# Designing a minibinder against a PadR-like regulator

The target is a transcriptional regulator of the PadR-like family from Eubacterium.

Target sequence: MMIQQCKSCQGKNLERFIQPIILSILKQESEINGYAIIKKIGSYATFEGQSPDPTGVYRYLKQMAERGLIESSEAGRERRYSITPEGRHCLGNWRETLEEYQNRIRELCEELAQV

Starting binder sequence: SESVDEIEEEIVQKLEDAVANGKSLSAEDRKELEAALEEQKKSKSKDKRISIIMNAILELPFDDPSVKEELLKLLSKIFKVAQ

The two are predicted to dock like this:
Amino acid sequence: MMIQQCKSCQGKNLERFIQPIILSILKQESEINGYAIIKKIGSYATFEGQSPDPTGVYRYLKQMAERGLIESSEAGRERRYSITPEGRHCLGNWRETLEEYQNRIRELCEELAQV
Amino acid sequence: SESVDEIEEEIVQKLEDAVANGKSLSAEDRKELEAALEEQKKSKSKDKRISIIMNAILELPFDDPSVKEELLKLLSKIFKVAQ
Repeated sequence: MMIQQCKSCQGKNLERFIQPIILSILKQESEINGYAIIKKIGSYATFEGQSPDPTGVYRYLKQMAERGLIESSEAGRERRYSITPEGRHCLGNWRETLEEYQNRIRELCEELAQV
Repeated sequence: SESVDEIEEEIVQKLEDAVANGKSLSAEDRKELEAALEEQKKSKSKDKRISIIMNAILELPFDDPSVKEELLKLLSKIFKVAQ
């Protein structure tokens, strides 16, 4: 009997980390458009040199603007983004959250290896 | 070869077709798209030109799913080639 390949155990859910990466990009450079943001996300090791799908990134940008973490402005038909004070605070919290996740993931891996 | 410029041109042609045919957009949205294309043609910066068409593709309510899907595939392709 052939065992069917487990799709869920091979997935990478790296899109959840797009938000702190966007905040990091915008902390370093203000008033940049969405195309530039997507290219810069691809430079992070998390994404292995491949930019994520623009639809997903655009949705994050809209949600983050609605939450006040970034702001957008229009220059003609070009939309540009900048980080807010609330966004800078959020980025600081992300570092702590990710370090906590790293510890929890390490503990889980140790537990899985004992069974 | 499939350069970013060639993909941009293909996107622009499909967007111009959408303006002319009117099947996927309301009259108001076609007017917005037409204005975006006029600004895109005047822009000398590749980053600005692509940002304009990306914003148009993602914000406008194309109600023909096959048109929207084609545009999104081409847009994604730009980011794969630009690596």

All structures and binding effects described here come from computational prediction, not measurement.

## The surface around target Y35, Y58 and R79

The first binder variant, I50->Y/L75->F, ranks far worse than the starting design, which remains the baseline. Originally, I50 on binder helix 3 rests against target Y35, and L75 on helix 4 against target P54. The variant cannot be placed reliably on the target, suggesting that at least one site lacks room for an aromatic ring.

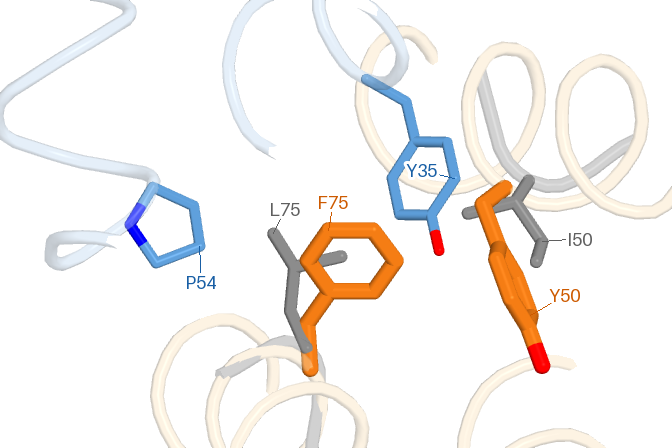
I50->Y/L75->F near target Y35 and P54, with old side chains gray, new ones orange and target residues blue. In every panel, a dashed line is a polar contact in that particular model; a bond that most other predictions lack is treated as absent in the text.

E39->Y/E59->Q/Q83->G is predicted to be deleterious. Binder Q59 loses the glutamate's salt bridge to target R79 and hydrogen bond to target Y58. Y39 stays against target G76 and R77 without bonding to the latter's backbone, and G83 gives up a hydrogen bond to target S51. Any of these polar losses could contribute.

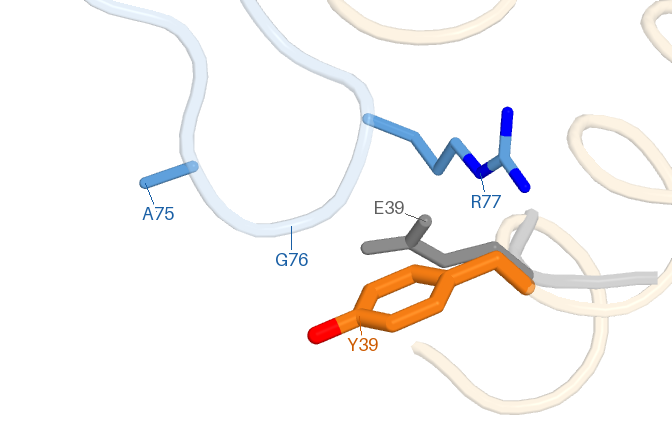
E39->Y beside target A75, G76 and R77.

E59->V/L72->S/A82->Y scores below the baseline. Binder Y82 gains a hydrogen bond to target Y35 and packing against target Y35 and K39, while position 72 remains peripheral. V59 still touches target Y58 but can neither hydrogen-bond to it nor pair with target R79, a loss that may outweigh the gains.

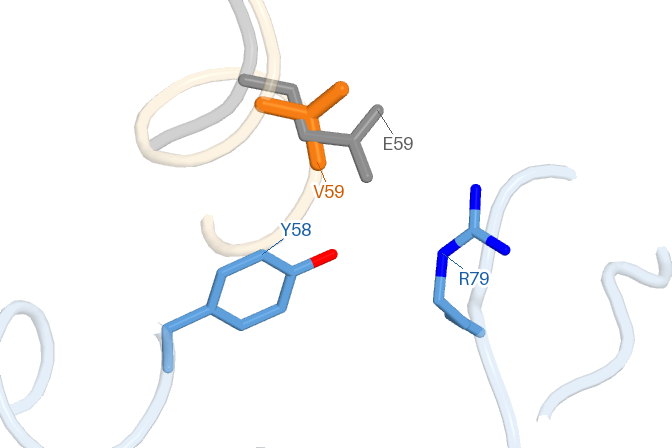
E59->V with target Y58 and R79.

K48->N/N55->W/E59->W is predicted to destabilize the complex severely. Binder N55 and E59 both hydrogen-bond to target Y58 in the baseline, whereas K48 only grazes target E78. No dependable binding mode emerges, perhaps because tryptophans on successive helical turns crowd the surface while removing the charge that pairs with target R79.

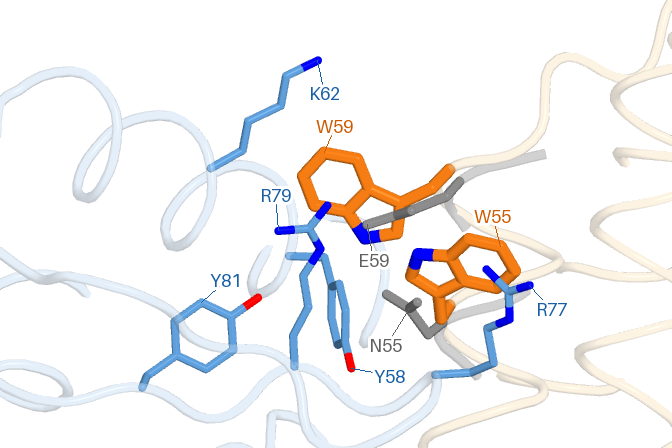
N55->W/E59->W near target Y58, K62, R77, R79 and Y81.

E32->Q/N55->V outperforms the starting design in silico and becomes the baseline. The binder gives up the salt bridge from E32 to target R77 and the hydrogen bond from N55 to target Y58, leaving only glancing contacts at both positions. Although binder I78 now meets target Y35, the contacts do not readily explain the gain.

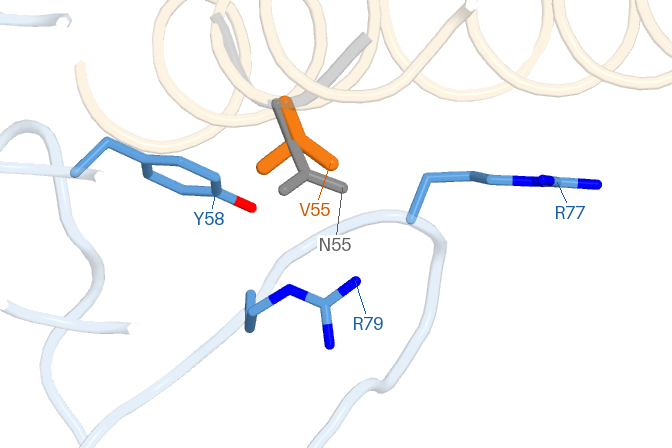
N55->V among target Y58, R77 and R79.

I52->D/E59->K ranks far worse than this new baseline, and its placement is uncertain. Binder I52 had supplied nonpolar packing against target R77, which a short carboxylate is poorly suited to replace. K59 would put a positive charge where glutamate had paired with target R79, so repulsion is also plausible.

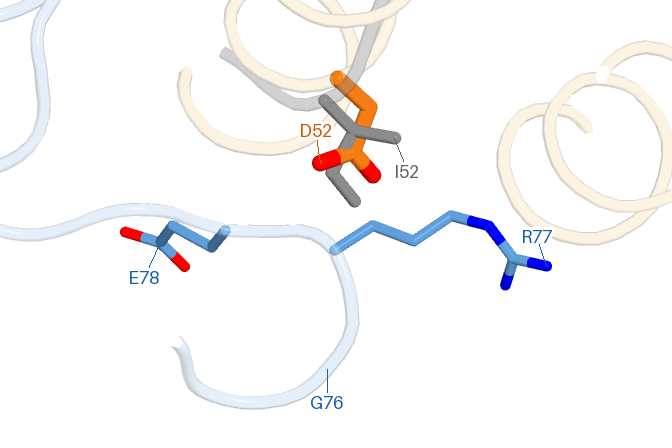
I52->D beside target G76, R77 and E78.

## Binder helix 4 and the target segment from Q50 to P54

E39->N/I78->A/Q83->E is predicted to be strongly deleterious. Shortening binder I78 removes its contact with target Y35. N39 and E83 hydrogen-bond to the target backbone at G76 and S51, respectively, while binder K48 approaches the like-charged target R80. The lost packing and possible repulsion may cost more than those bonds return.

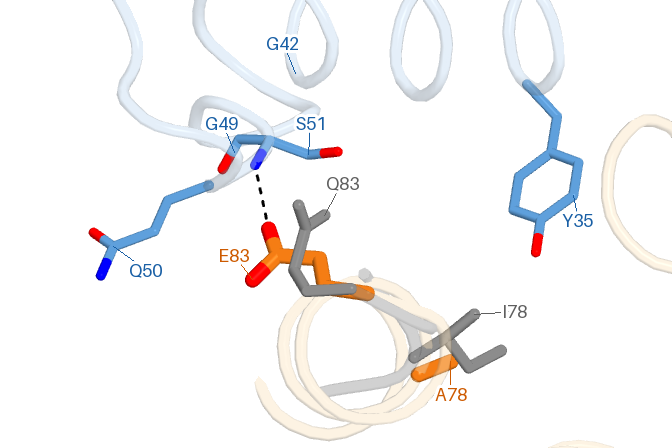
I78->A/Q83->E with target Y35, Q50 and S51.

L75->I/S76->R is predicted to stabilize the complex, and both substitutions are carried forward. Binder I75 and R76 preserve the packing against target P54, and R76 replaces serine's hydrogen bond to target D53 with a salt bridge. Charge pairing is a reasonable explanation, though its effect cannot be separated from that of the isoleucine.

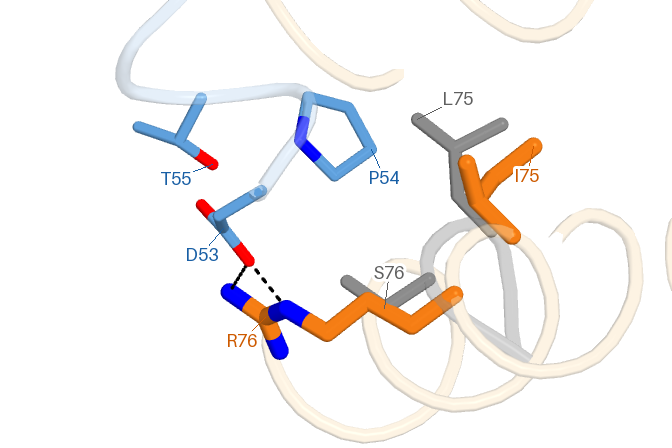
L75->I/S76->R against target D53, P54 and T55.

## The region between target N33 and E78

S51->D/V81->A scores above the baseline and replaces it. Where binder S51 simply lay against target N33, D51 also touches target E78 and hydrogen-bonds to target Y58 and the backbone of target G34 and R79. A carboxylate can accept several hydrogen bonds, which may offset both the nearby negative charge of target E78 and the packing lost by binder M54. Position 81 has no persistent target contact before or after, although an indirect contribution remains possible.

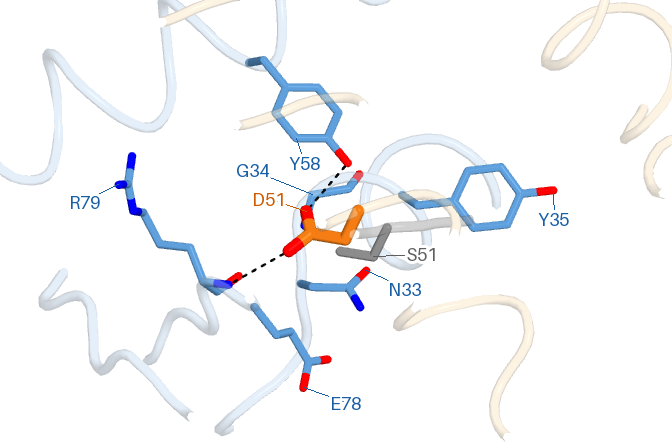
S51->D among target N33, G34, Y58, E78 and R79.

K48->L/F79->Y underperforms in silico by a wide margin. Binder L48 still touches target E78, and Y79 keeps the phenylalanine's contacts with target Y35, I38 and P54 while adding a hydrogen bond to target Y58. Elsewhere, the baseline's contacts from binder Q32 to target R77 and from binder I52 to target E78 disappear. These changes do not clearly account for so large a decline.

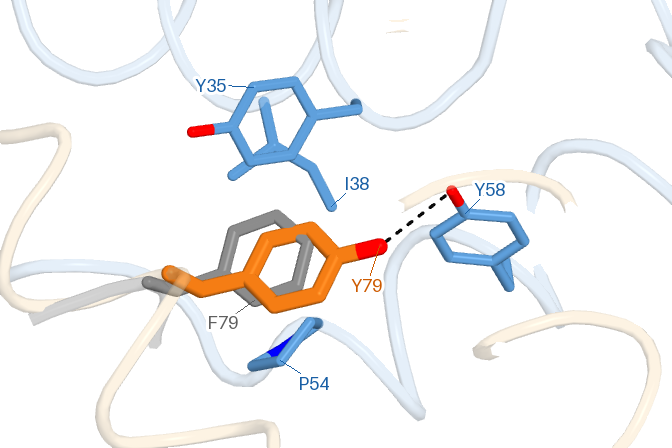
F79->Y with target Y35, I38, P54 and Y58.

With K48->H/E59->D, the design ranks far worse. Binder H48 remains against target E78, D59 retains the salt bridge to target R79, and binder A82 loses contact with target Y35. The contacts offer little explanation, but keeping that salt bridge is evidently insufficient.

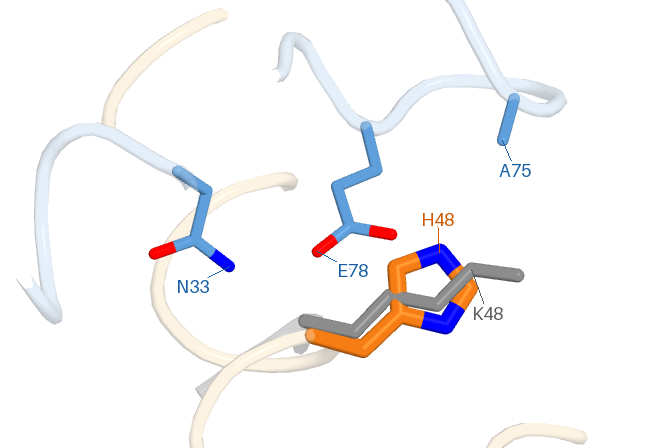
K48->H near target N33, A75 and E78.

E39->Y/D51->I is predicted to destabilize the complex greatly, and yields no reliable bound arrangement. In the current baseline, binder E39 hydrogen-bonds to the backbone of target R77. That bond may matter, but isoleucine at 51 is also suspect because it cannot accept the hydrogen bonds that aspartate receives from target G34, Y58 and R79.

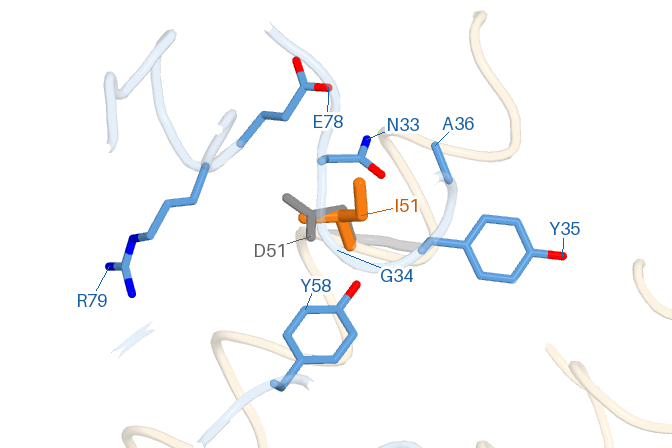
D51->I laid onto the baseline pose, near target N33, G34, Y58, E78 and R79.

E39->Y/L58->V is predicted to be roughly neutral and is not adopted. Binder Y39 keeps the packing against target G76 and R77 but loses the backbone hydrogen bond. V58 stays on target Y58 while exchanging target T55 for R59. Tyrosine at 39 thus appears tolerable, hinting that its companion substitutions drove the earlier declines.

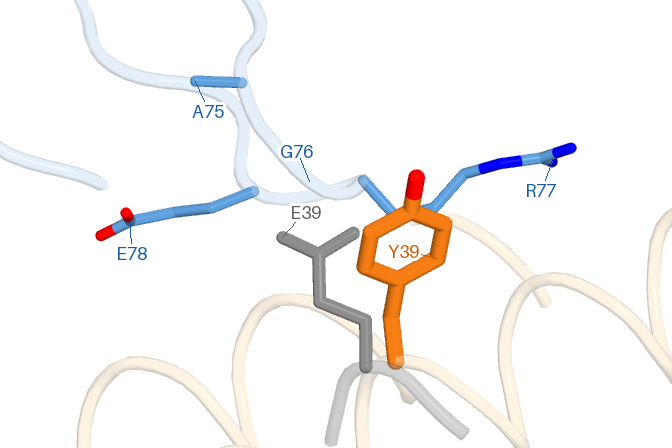
E39->Y alongside target A75, G76, R77 and E78.

E39->T/D51->L scores far below the baseline, with no trustworthy placement. Threonine may be too short to reach the backbone of target R77 as binder E39 does. Leucine, like isoleucine, would offer only hydrocarbon to the polar groups around binder D51, consistent with a preference for a hydrogen-bond acceptor there.

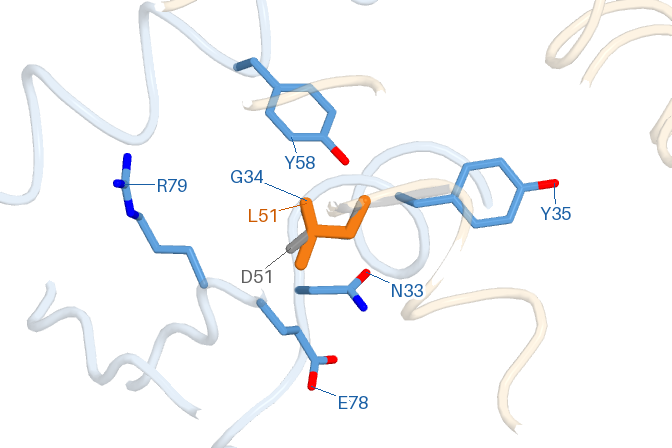
D51->L laid onto the baseline pose, near target N33, G34, Y58, E78 and R79.

## The target loops at R77 and S51 and their surroundings

A35->G/K48->R/V55->L is predicted to be beneficial and becomes the baseline. Binder R48 adds to lysine's packing a salt bridge with target E78 and a hydrogen bond to the backbone of target A75, despite lying near target R80. The backbones of binder G35 and Q32 now bond to target R77, possibly because glycine allows a closer approach. The longer L55 reaches target Y58 as well as R79. All three substitutions could contribute.

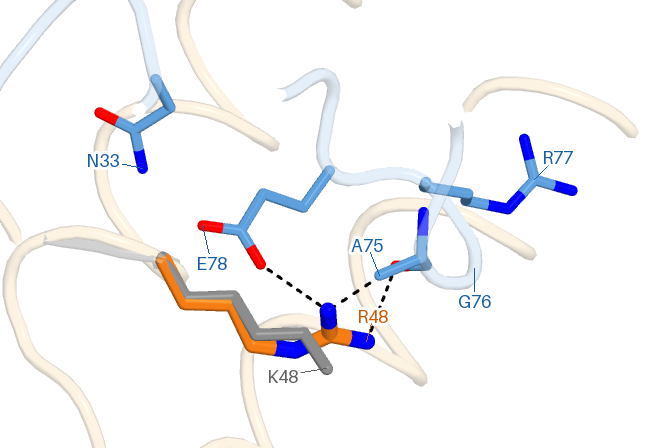
K48->R with target N33, A75, G76, R77 and E78.

G35->E/E59->Y ranks far worse, leaving the binding mode unresolved. A side chain at binder position 35 might obstruct the approach of target R77 to the backbone, and uncharged Y59 cannot maintain the salt bridge to target R79.

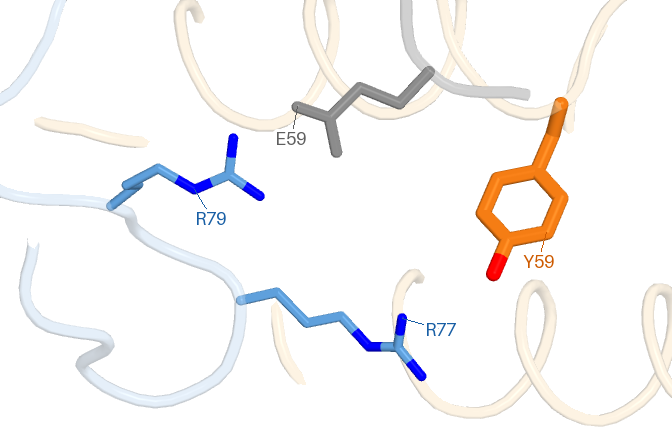
E59->Y laid onto the baseline pose, beside target R77 and R79.

E39->W/F79->W/Q83->F underperforms the baseline in silico. Binder W79 keeps contact with target I38 and P54 and bonds to target S51, but leaves target Y35. F83 stays against target S51, while binder W39 and G35 no longer hydrogen-bond to target R77. The larger rings appear to be accommodated at some cost to the existing fit.

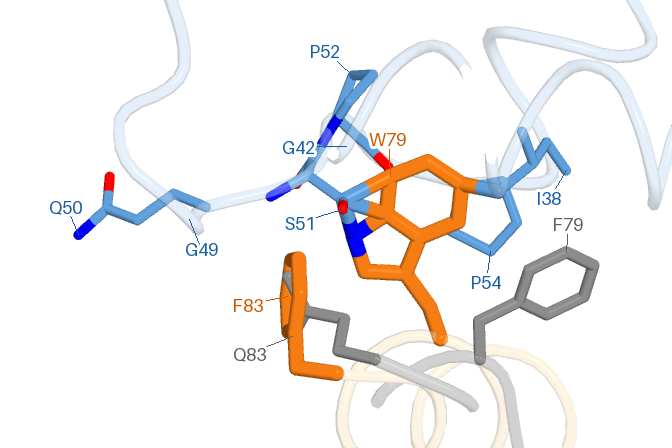
F79->W/Q83->F near target I38, Q50, S51 and P54.

Q32->D/D51->Y/Q83->E is predicted to be highly deleterious. Binder D32 forms a salt bridge with target R77, and E83 bonds to the backbone of target S51. Y51 packs more broadly than aspartate and still bonds to the backbone of target R79, but loses the hydrogen bond to target Y58. Its bulk may displace helix 3, since binder D47, M54 and L55 lose contacts with target N33, Y58 and R79, respectively.

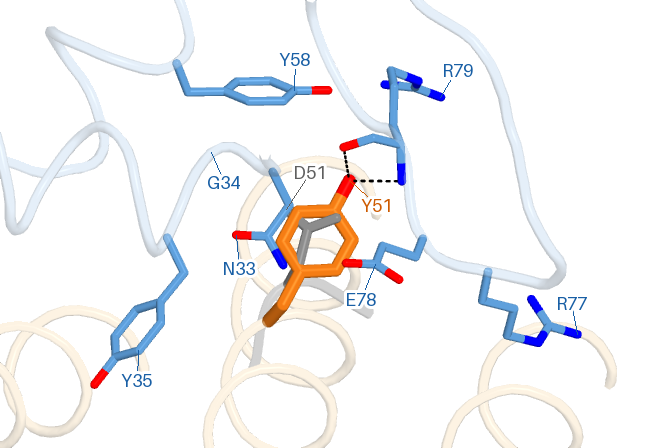
D51->Y among target N33, Y35, Y58, E78 and R79.

## The interface as a whole

The best design carries E32->Q/A35->G/K48->R/S51->D/N55->L/L75->I/S76->R/V81->A and ranks far better than the start, with a confidently predicted interface.

Final binder sequence: SESVDEIEEEIVQKLEDAVANGKSLSAEDRKQLEGALEEQKKSKSKDRRIDIIMLAILELPFDDPSVKEELLKLIRKIFKAAQ

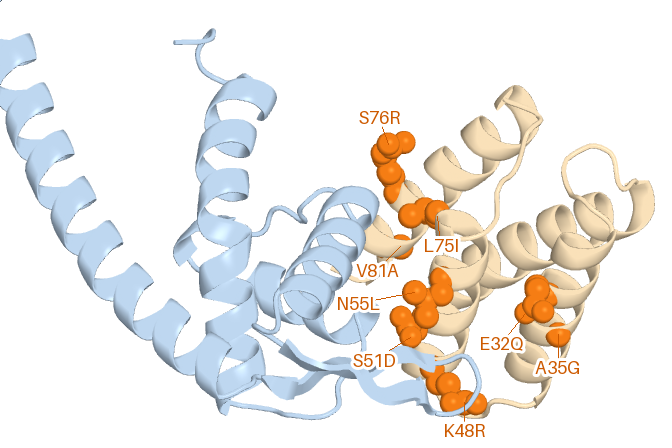
The final complex, with the target pale blue, the binder pale orange and side chains that differ from the start as orange spheres.

Because every variant combines substitutions, preferences at single positions are inferences. The predictions favor a compact hydrogen-bond acceptor, aspartate, at binder position 51, facing target Y58 and the backbone of target R79. Around it they favor complementary charges: binder D47, R48, E59 and R76 pair with target K39, E78, R79 and D53, respectively.

For packing, they favor aliphatic side chains at binder positions 50, 52, 55, 58 and 75, and phenylalanine at 79 against target Y35, I38 and P54. Target R77 is well served by hydrogen bonds from binder Q32 and G35, with no apparent need for a salt bridge. Binder position 39 seems more permissive, and valine appears tolerable at 58.

The predictions disfavor nonpolar or bulky residues at binder position 51, aspartate at 52, and larger rings at 79. Variants placing aromatics at 50, 55 or 75 also rank poorly, as does every variant that replaces binder E59, even with aspartate.